The target is a BlaI/MecI/CopY family transcriptional regulator from Caldiarchaeum subterraneum. Its site combines an N-terminal strand, the adjoining helix and a helical patch further along the chain.

Target: MTTAKIKINIGNVTVEIEAPVDKIEEAVKNTIAAIRSTEPTAPTQPQTQTRKPITCKKAVEDLLADGWLQTGRTLAEVVSELERRGFLYDTTAVAHVLLDLVREGKLERVGEPRRYIYLAKKTPATQRLEENSTR

Starting minibinder, 86 residues: NDDEDDPDIDMEVPENVPDTPAARRARRIARIIHRHLRKYLGVPGIGMIYLAPAGPDPNVFRANMSFRRDGNIEIVRVIIEIILPQ

Computed backbone of the complex, before any changes:
Amino acid sequence: MTTAKIKINIGNVTVEIEAPVDKIEEAVKNTIAAIRSTEPTAPTQPQTQTRKPITCKKAVEDLLADGWLQTGRTLAEVVSELERRGFLYDTTAVAHVLLDLVREGKLERVGEPRRYIYLAKKTPATQRLEENSTR
Amino acid sequence: NDDEDDPDIDMEVPENVPDTPAARRARRIARIIHRHLRKYLGVPGIGMIYLAPAGPDPNVFRANMSFRRDGNIEIVRVIIEIILPQ
């Protein structure tokens, strides 16, 4: 059997593609073009380009400000803590924000590929004040 | 240099995805899908693929794809399941 099967979930649309492996690229291209053709002419479908992007980043930045990320946390732990605070975000959305903060120099990503740990980077801005006065 | 405008896809693959022929094929397929979806969505910003196993079958993978638009952080999420032949 040389057939690959691909399921694509875009918003509320689910598309299945089944094609020989050597033709999967063409099938993907054609299927994605067909998705465009099935949309209404007016973009009246959910053109909510962002559901909660700023809120997610702000929520994670609040965890940083609280010092909750000074203890190394996994992606799953961050998602769970946000949910406990009343913010339900997808794991992938949280992962993107965490990686953004790593690239901005506010977090470090350390650990093993199956369980990365994110922790606050302590070099910037915090001179002696915030951490020494936690007592 | 804070230049993070690499147009390449940023792919993360956890350690529990061994470097098998199926995994290599899934990575290629995921990159192809991401490129065509980016074109379809009209979002030329930095993209990300999170490729992981989708269960006990070593030929089944899940790719979580996201697309970001410059200027505003717009995260369009697409979930792909890739089921390969033996």

All structures and binding effects here are computed, not measured, and may be mistaken. Mutated residues belong to the binder, and their contact partners to the target. Each candidate is built on the incumbent, the best design so far.

How does predicted binding compare with the start given isoleucine in place of Val13, glutamate in place of Asp19 and isoleucine in place of Arg25? Only helical Arg25 has a steady partner, target Val21.

Result: Predicted binding is far better, and this becomes the incumbent. The pose shifts, Ile13 and Glu19 meet target Arg114, the latter through a salt bridge, and Ile25 lies against Val21. Charge pairing and hydrophobic matching may both contribute.

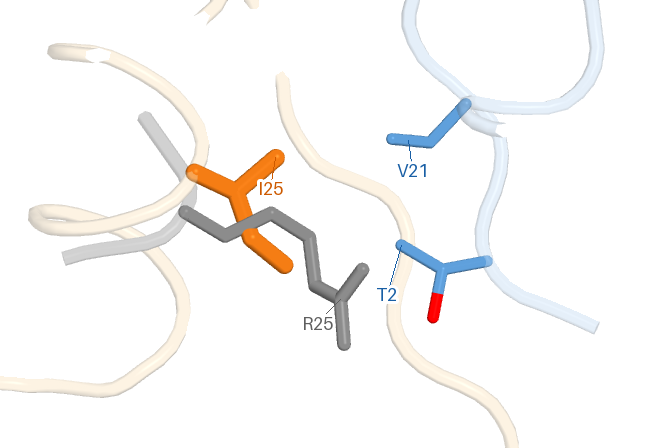
Isoleucine (orange) in place of Arg25 (gray, old binder overlaid on the new pose), with target Thr2 and Val21 (blue). The close-ups each come from a single predicted structure, whose polar contacts are dashed; the description keeps to bonds found in a majority of the models.

Does the modelled complex tighten or loosen with valine in place of Ile13 and leucine in place of both Ile25 and Arg68? The originals contact target Arg114, Val21 and Asp100, respectively.

Result: It loosens in the model, so the incumbent stays. Leu25 still meets Val21, but Val13 only grazes Arg114 and Leu68 cannot form the Asp100 salt bridge. Either loss could matter.

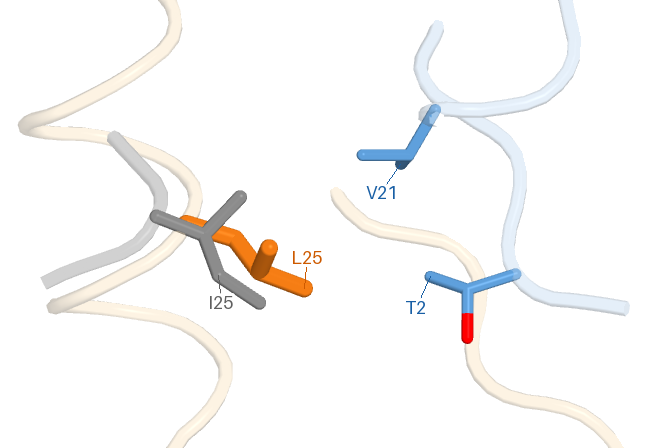
Leucine in place of Ile25, with target Thr2 and Val21.

Is affinity expected to increase with histidine in place of Tyr50 and isoleucine in place of Glu74? On the strands, Tyr50 covers target Leu75, Thr91 and Thr92, while Glu74 touches Pro46.

Result: No, a decrease is expected. His50 reaches only the threonines and Ile74 has no steady partner, suggesting that less surface is buried.

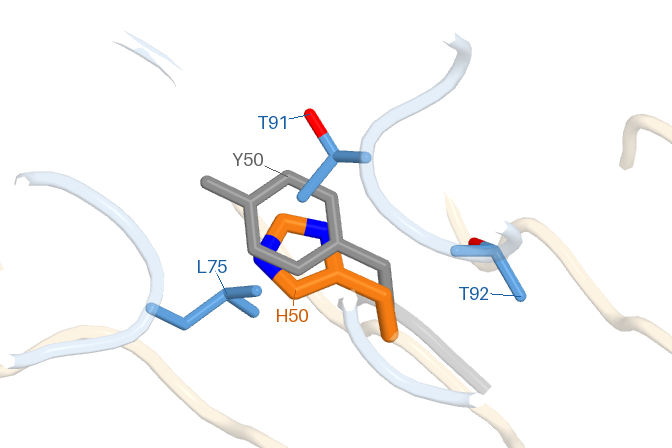
Histidine in place of Tyr50, with target Leu75, Thr91 and Thr92.

Would the binder hold more firmly with phenylalanine in place of Leu41 and methionine in place of Asn64? Helical Leu41 touches target Ala42 and Pro43, and strand residue Asn64 touches Thr92.

Result: No, the predicted hold is weaker. Phe41 meets target Ile10 instead, and Met64 only brushes Asp90 and Thr92. The larger side chains may fit less well.

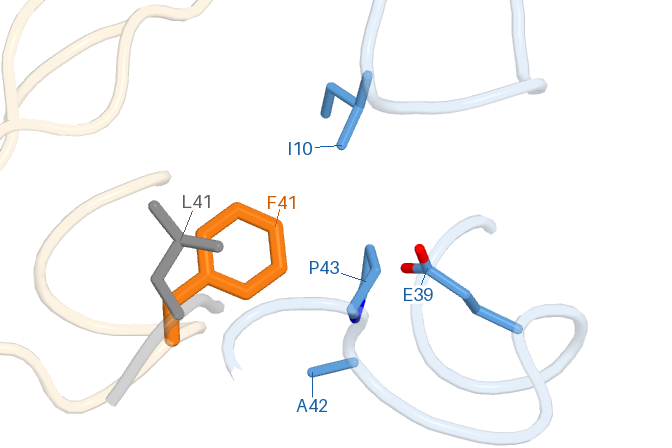
Phenylalanine in place of Leu41, with target Ile10, Ala42 and Pro43.

How does binding compare with serine in place of Val17, aspartate in place of Ile46 and phenylalanine in place of Met48? Val17's backbone bonds to target Arg114, while the others lie around target His96 and Leu99.

Result: It is predicted to be worse. Ser17 and Phe48 preserve their contacts, but loop residue Asp46 loses its own and sits near target Asp100, probably repelling it.

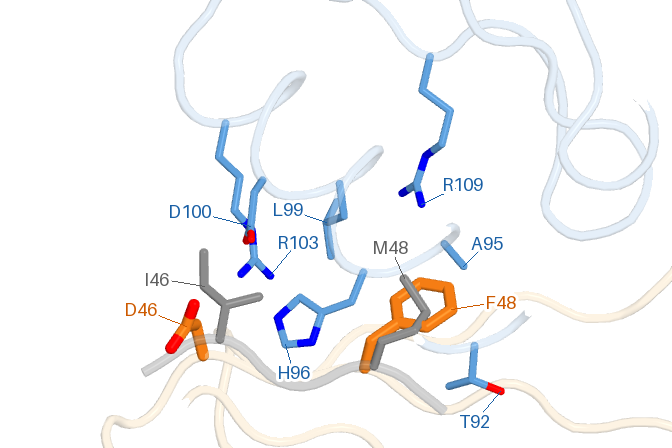
Phenylalanine in place of Met48 and aspartate in place of Ile46, with target His96, Leu99 and Asp100.

Does the complex tighten or loosen with aspartate in place of Pro7 and leucine in place of Tyr40? Pro7's loop backbone bonds to target Arg103, and helical Tyr40 rests on Ile32, Ile35 and Arg36.

Result: The modelled complex loosens. Leu40 keeps those partners, but target Arg103 loses both that hydrogen bond and its salt bridge to binder Asp8. Proline's rigidity may help position the loop.

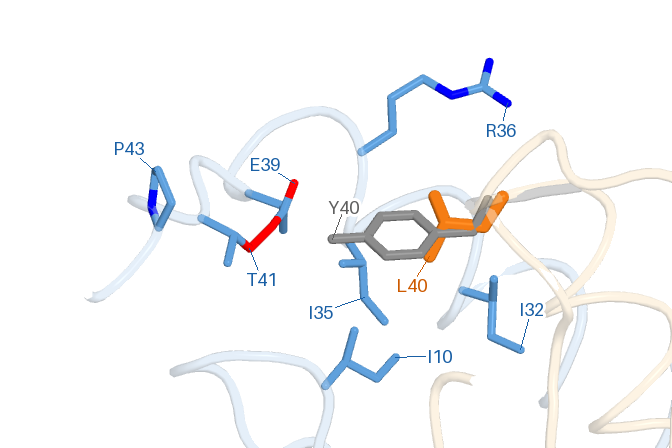
Leucine in place of Tyr40, with target Ile32, Ile35 and Arg36.

Should affinity rise with arginine in place of Leu37 and tyrosine in place of Ile79? Helical Leu37 sits against target Ile10 and Ile32, and Ile79 pairs backbones with Lys7.

Result: No, a large decrease is expected. The pose shifts, Arg37 merely skims target Ile10 and Thr41, and Tyr79 pairs with Asn9. A charge probably suits this hydrophobic patch poorly.

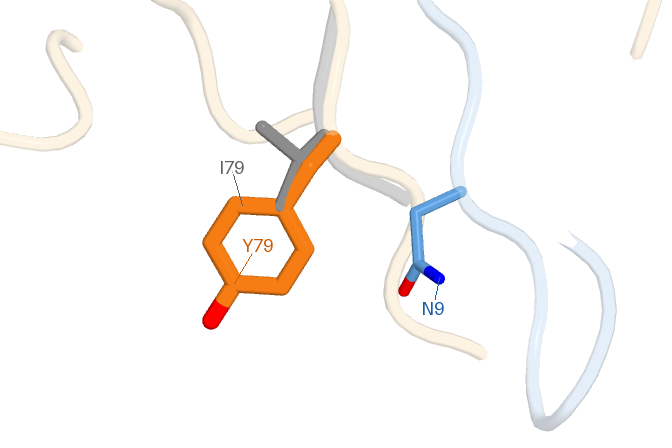
Tyrosine in place of Ile79, with target Asn9 and the old binder overlaid on the new pose.

Would the grip be firmer with valine in place of Ile32 and arginine in place of Met48? Binder Ile32 touches target Glu25 and Val28, while Met48, on the second strand, covers Ala95, His96 and Leu99.

Result: No, it is less firm in the model. Val32 retains its partners, but Arg48 finds no steady one and the pose shifts. Losing methionine's nonpolar packing is the likelier cause.

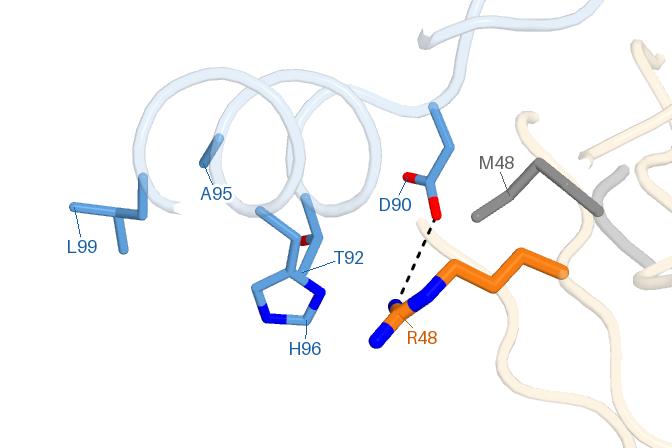
Arginine in place of Met48, with target Ala95, His96 and Leu99.

How does the binder fare with tryptophan in place of Glu12, glycine in place of Ile25 and tyrosine in place of Glu81? Glu12 touches target Leu75 and Tyr116 and hydrogen-bonds to Tyr118. Ile25 meets Val21, and Glu81 pairs with Lys5.

Result: Predicted binding is far worse. Tyr81 keeps its contacts, but Trp12 retains only Leu75 and Gly25 loses Val21. Both losses plausibly hurt, and glycine may also destabilize the helix.

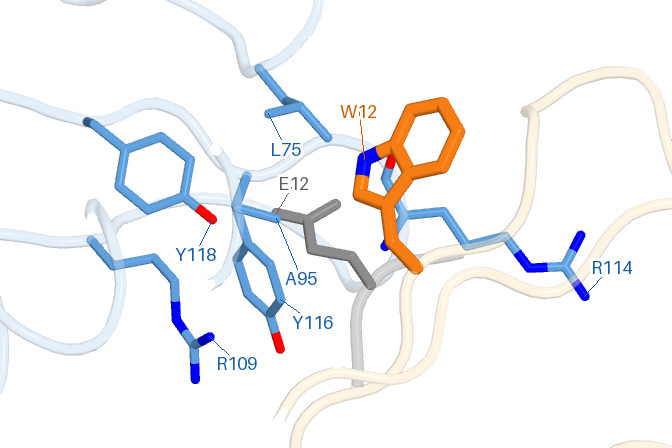
Tryptophan in place of Glu12, with target Leu75, Tyr116 and Tyr118.

Is the complex tighter or looser with leucine in place of Asp10 and lysine in place of Ile75? On the strands, Asp10 touches target Leu99 and salt-bridges Arg109, while Ile75 covers Thr92 and Ala93.

Result: The computed complex is much looser. Leu10 scarcely reaches target Arg109 and Tyr116, and Lys75 only grazes Asp90. Giving up both a charge pair and nonpolar packing probably explains it.

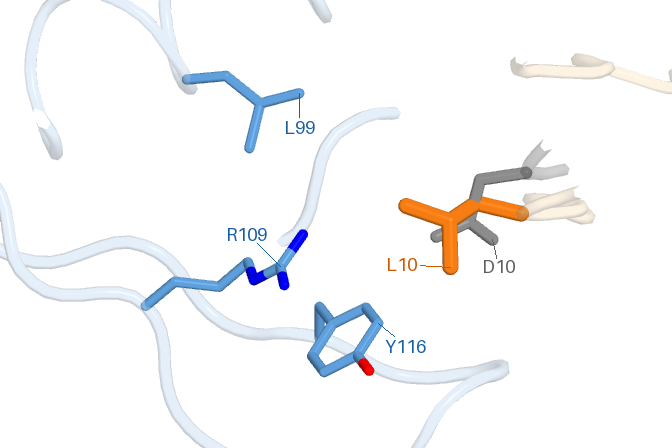
Leucine in place of Asp10, with target Leu99, Arg109 and Tyr116.

Is higher affinity expected with aspartate in place of Pro14 and arginine in place of Ile25? Loop residue Pro14 brushes target Arg114, and Ile25 rests on Val21.

Result: No, a large drop is expected. Both contacts persist, but the pose shifts and binder His36 loses target Glu25 and Val28. Arginine may be a poorer neighbor for nonpolar Val21.

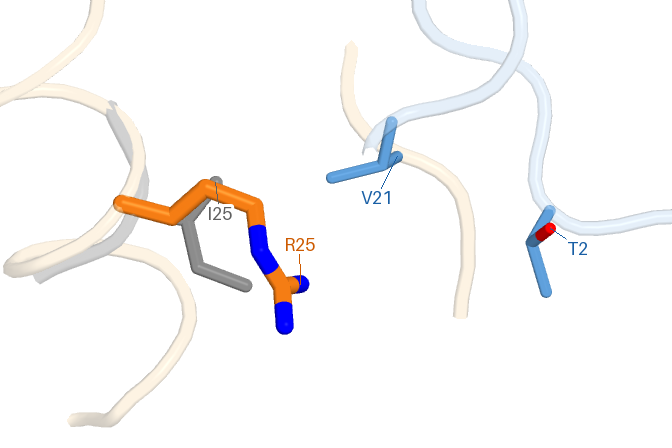
Arginine in place of Ile25, with target Thr2 and Val21.

Would the binder hold on better with valine in place of Met11, glutamine in place of Asn64 and asparagine in place of Ile73? On the strands, Met11 grazes target Tyr116, Asn64 touches Thr92, and Ile73 covers Ala93 and His96.

Result: No, its predicted hold is far weaker. All three positions lack steady contacts and the pose shifts. Polar asparagine likely cannot replace isoleucine's packing, though its effect is not isolated.

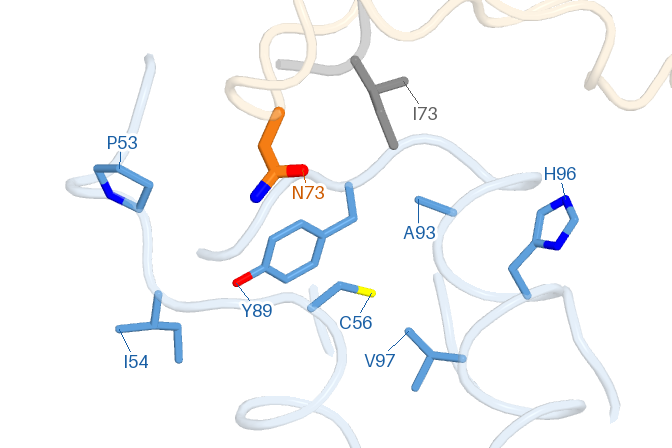
Asparagine in place of Ile73, with target Ala93 and His96.

How does binding compare with aspartate in place of Pro14 and threonine in place of Ile83? Pro14 skims target Arg114. Ile83, on the fourth strand, pairs backbones with Thr3 and leans on Thr3 and Lys5.

Result: Predicted binding is better, and both mutations join the incumbent. Thr83 keeps only the backbone bond and Asp14 still skims Arg114, but binder Ile13 gains packing and a backbone bond with target Pro113, possibly explaining the gain. Asp14's presence here suggests that Arg25 drove the earlier drop.

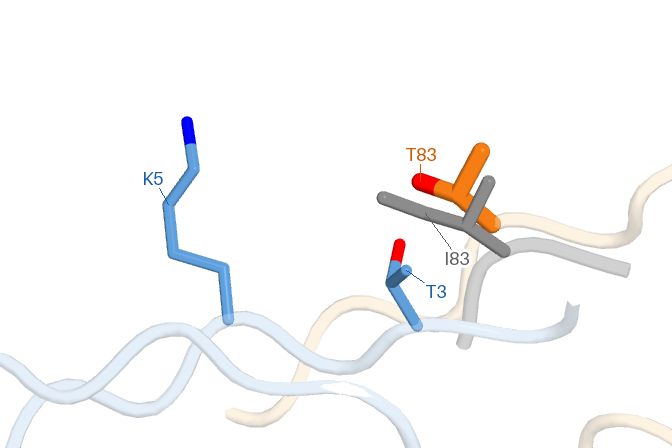
Threonine in place of Ile83, with target Thr3 and Lys5.

Does the complex tighten or loosen with leucine in place of Ile32, glutamate in place of Ile33 and valine in place of Arg77? The helical isoleucines cover target Ile6, Glu25 and Val28. Arg77 pairs backbones with Asn9 and salt-bridges Asp90.

Result: It loosens greatly in the model. In a shifted pose, Glu33 touches target Ile32 and salt-bridges Arg36, while Leu32 and Val77 make only glancing contacts. The new bridge apparently cannot repay the lost packing and bonds.

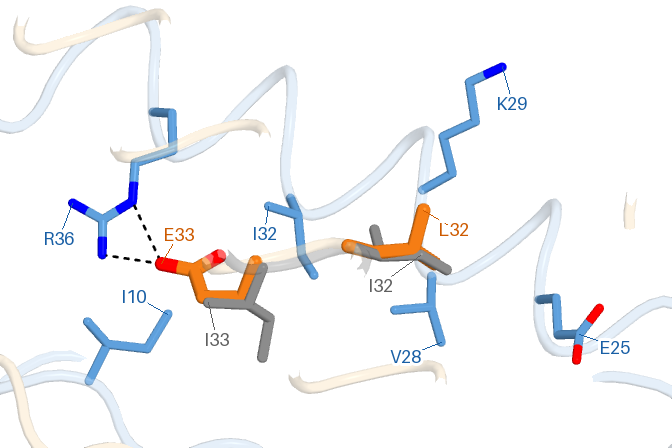
Glutamate in place of Ile33 and leucine in place of Ile32, with target Val28 and Arg36 and the old binder overlaid on the new pose.

Should affinity increase with glutamate in place of Asn1, leucine in place of Pro7 and methionine in place of Ile13? Asn1 has no steady partner, Pro7 bonds to target Arg103, and Ile13 meets Pro113 and Arg114.

Result: No, a large decrease is predicted. Glu1 stays free and Met13 keeps its contacts, but Leu7 hardly reaches Arg103, and binder Glu15 loses its backbone bond to Arg114. Removing proline may again unsettle the loop.

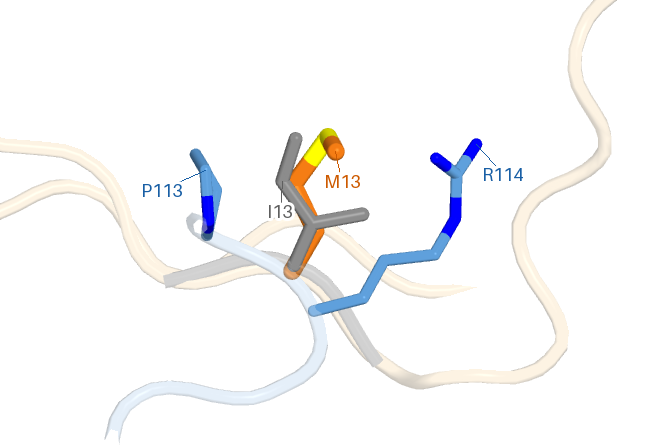
Methionine in place of Ile13, with target Pro113 and Arg114.

Would the hold be firmer with isoleucine in place of Ser66 and glutamate in place of Thr83? Strand residue Ser66 hydrogen-bonds to target His96, and Thr83 pairs backbones with Thr3.

Result: No, the modelled hold is far weaker. Ile66 touches target Thr92 and His96 without the hydrogen bond. Glu83 adds a bond to Thr3 but approaches target Glu18. The lost bond and charge repulsion may both count.

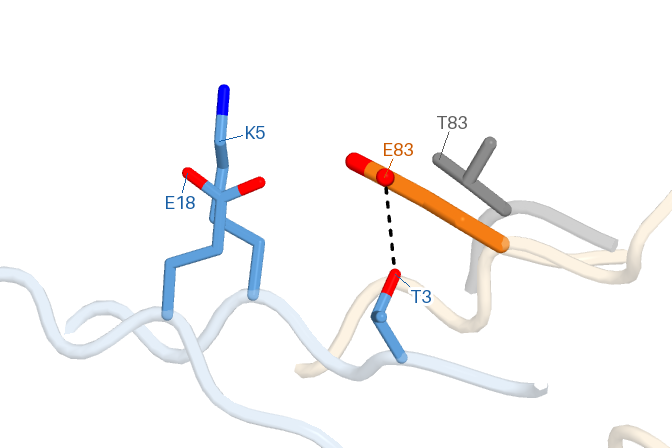
Glutamate in place of Thr83, with target Thr3, Lys5 and Glu18.

The best design overall carries Ile13, Asp14, Glu19, Ile25 and Thr83, and is predicted to bind far better than the start.

Final sequence: NDDEDDPDIDMEIDENVPETPAARIARRIARIIHRHLRKYLGVPGIGMIYLAPAGPDPNVFRANMSFRRDGNIEIVRVIIEITLPQ

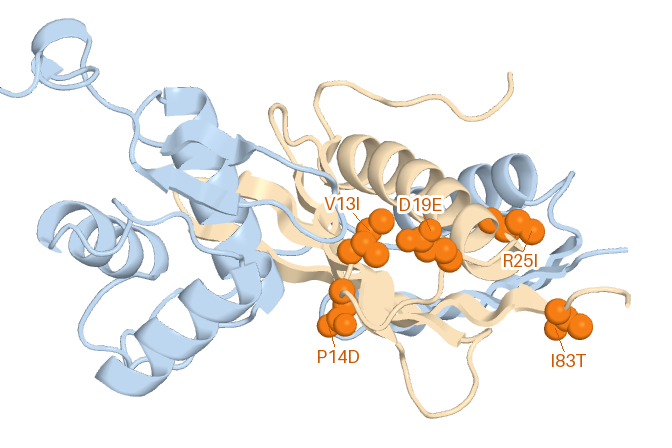
The final complex, target pale blue and binder pale orange, with side chains that differ from the start as orange spheres.

Because mutations come in groups, individual preferences remain inferences. The predictions favor a hydrophobic binder helix face, with Ile25, Ile29, Ile32, Ile33, Leu37 and Tyr40 against the target's N-terminal strand and helix, and backbone pairing along binder positions 77 to 83. On the patch around target Thr92, His96 and Leu99, they favor nonpolar or aromatic side chains at binder positions 46, 48, 50, 73 and 75, beside small polar Asn64 and Ser66.

Around this core, the predictions favor Pro7 in the binder's loop and matched polar partners: binder Asp10, Glu12, Glu19, Arg68 and Arg77 with target Arg109, Tyr118, Arg114, Asp100 and Asp90, respectively. They disfavor breaking those pairs, putting charges at the hydrophobic positions, and placing acidic side chains near target Asp100 or Glu18.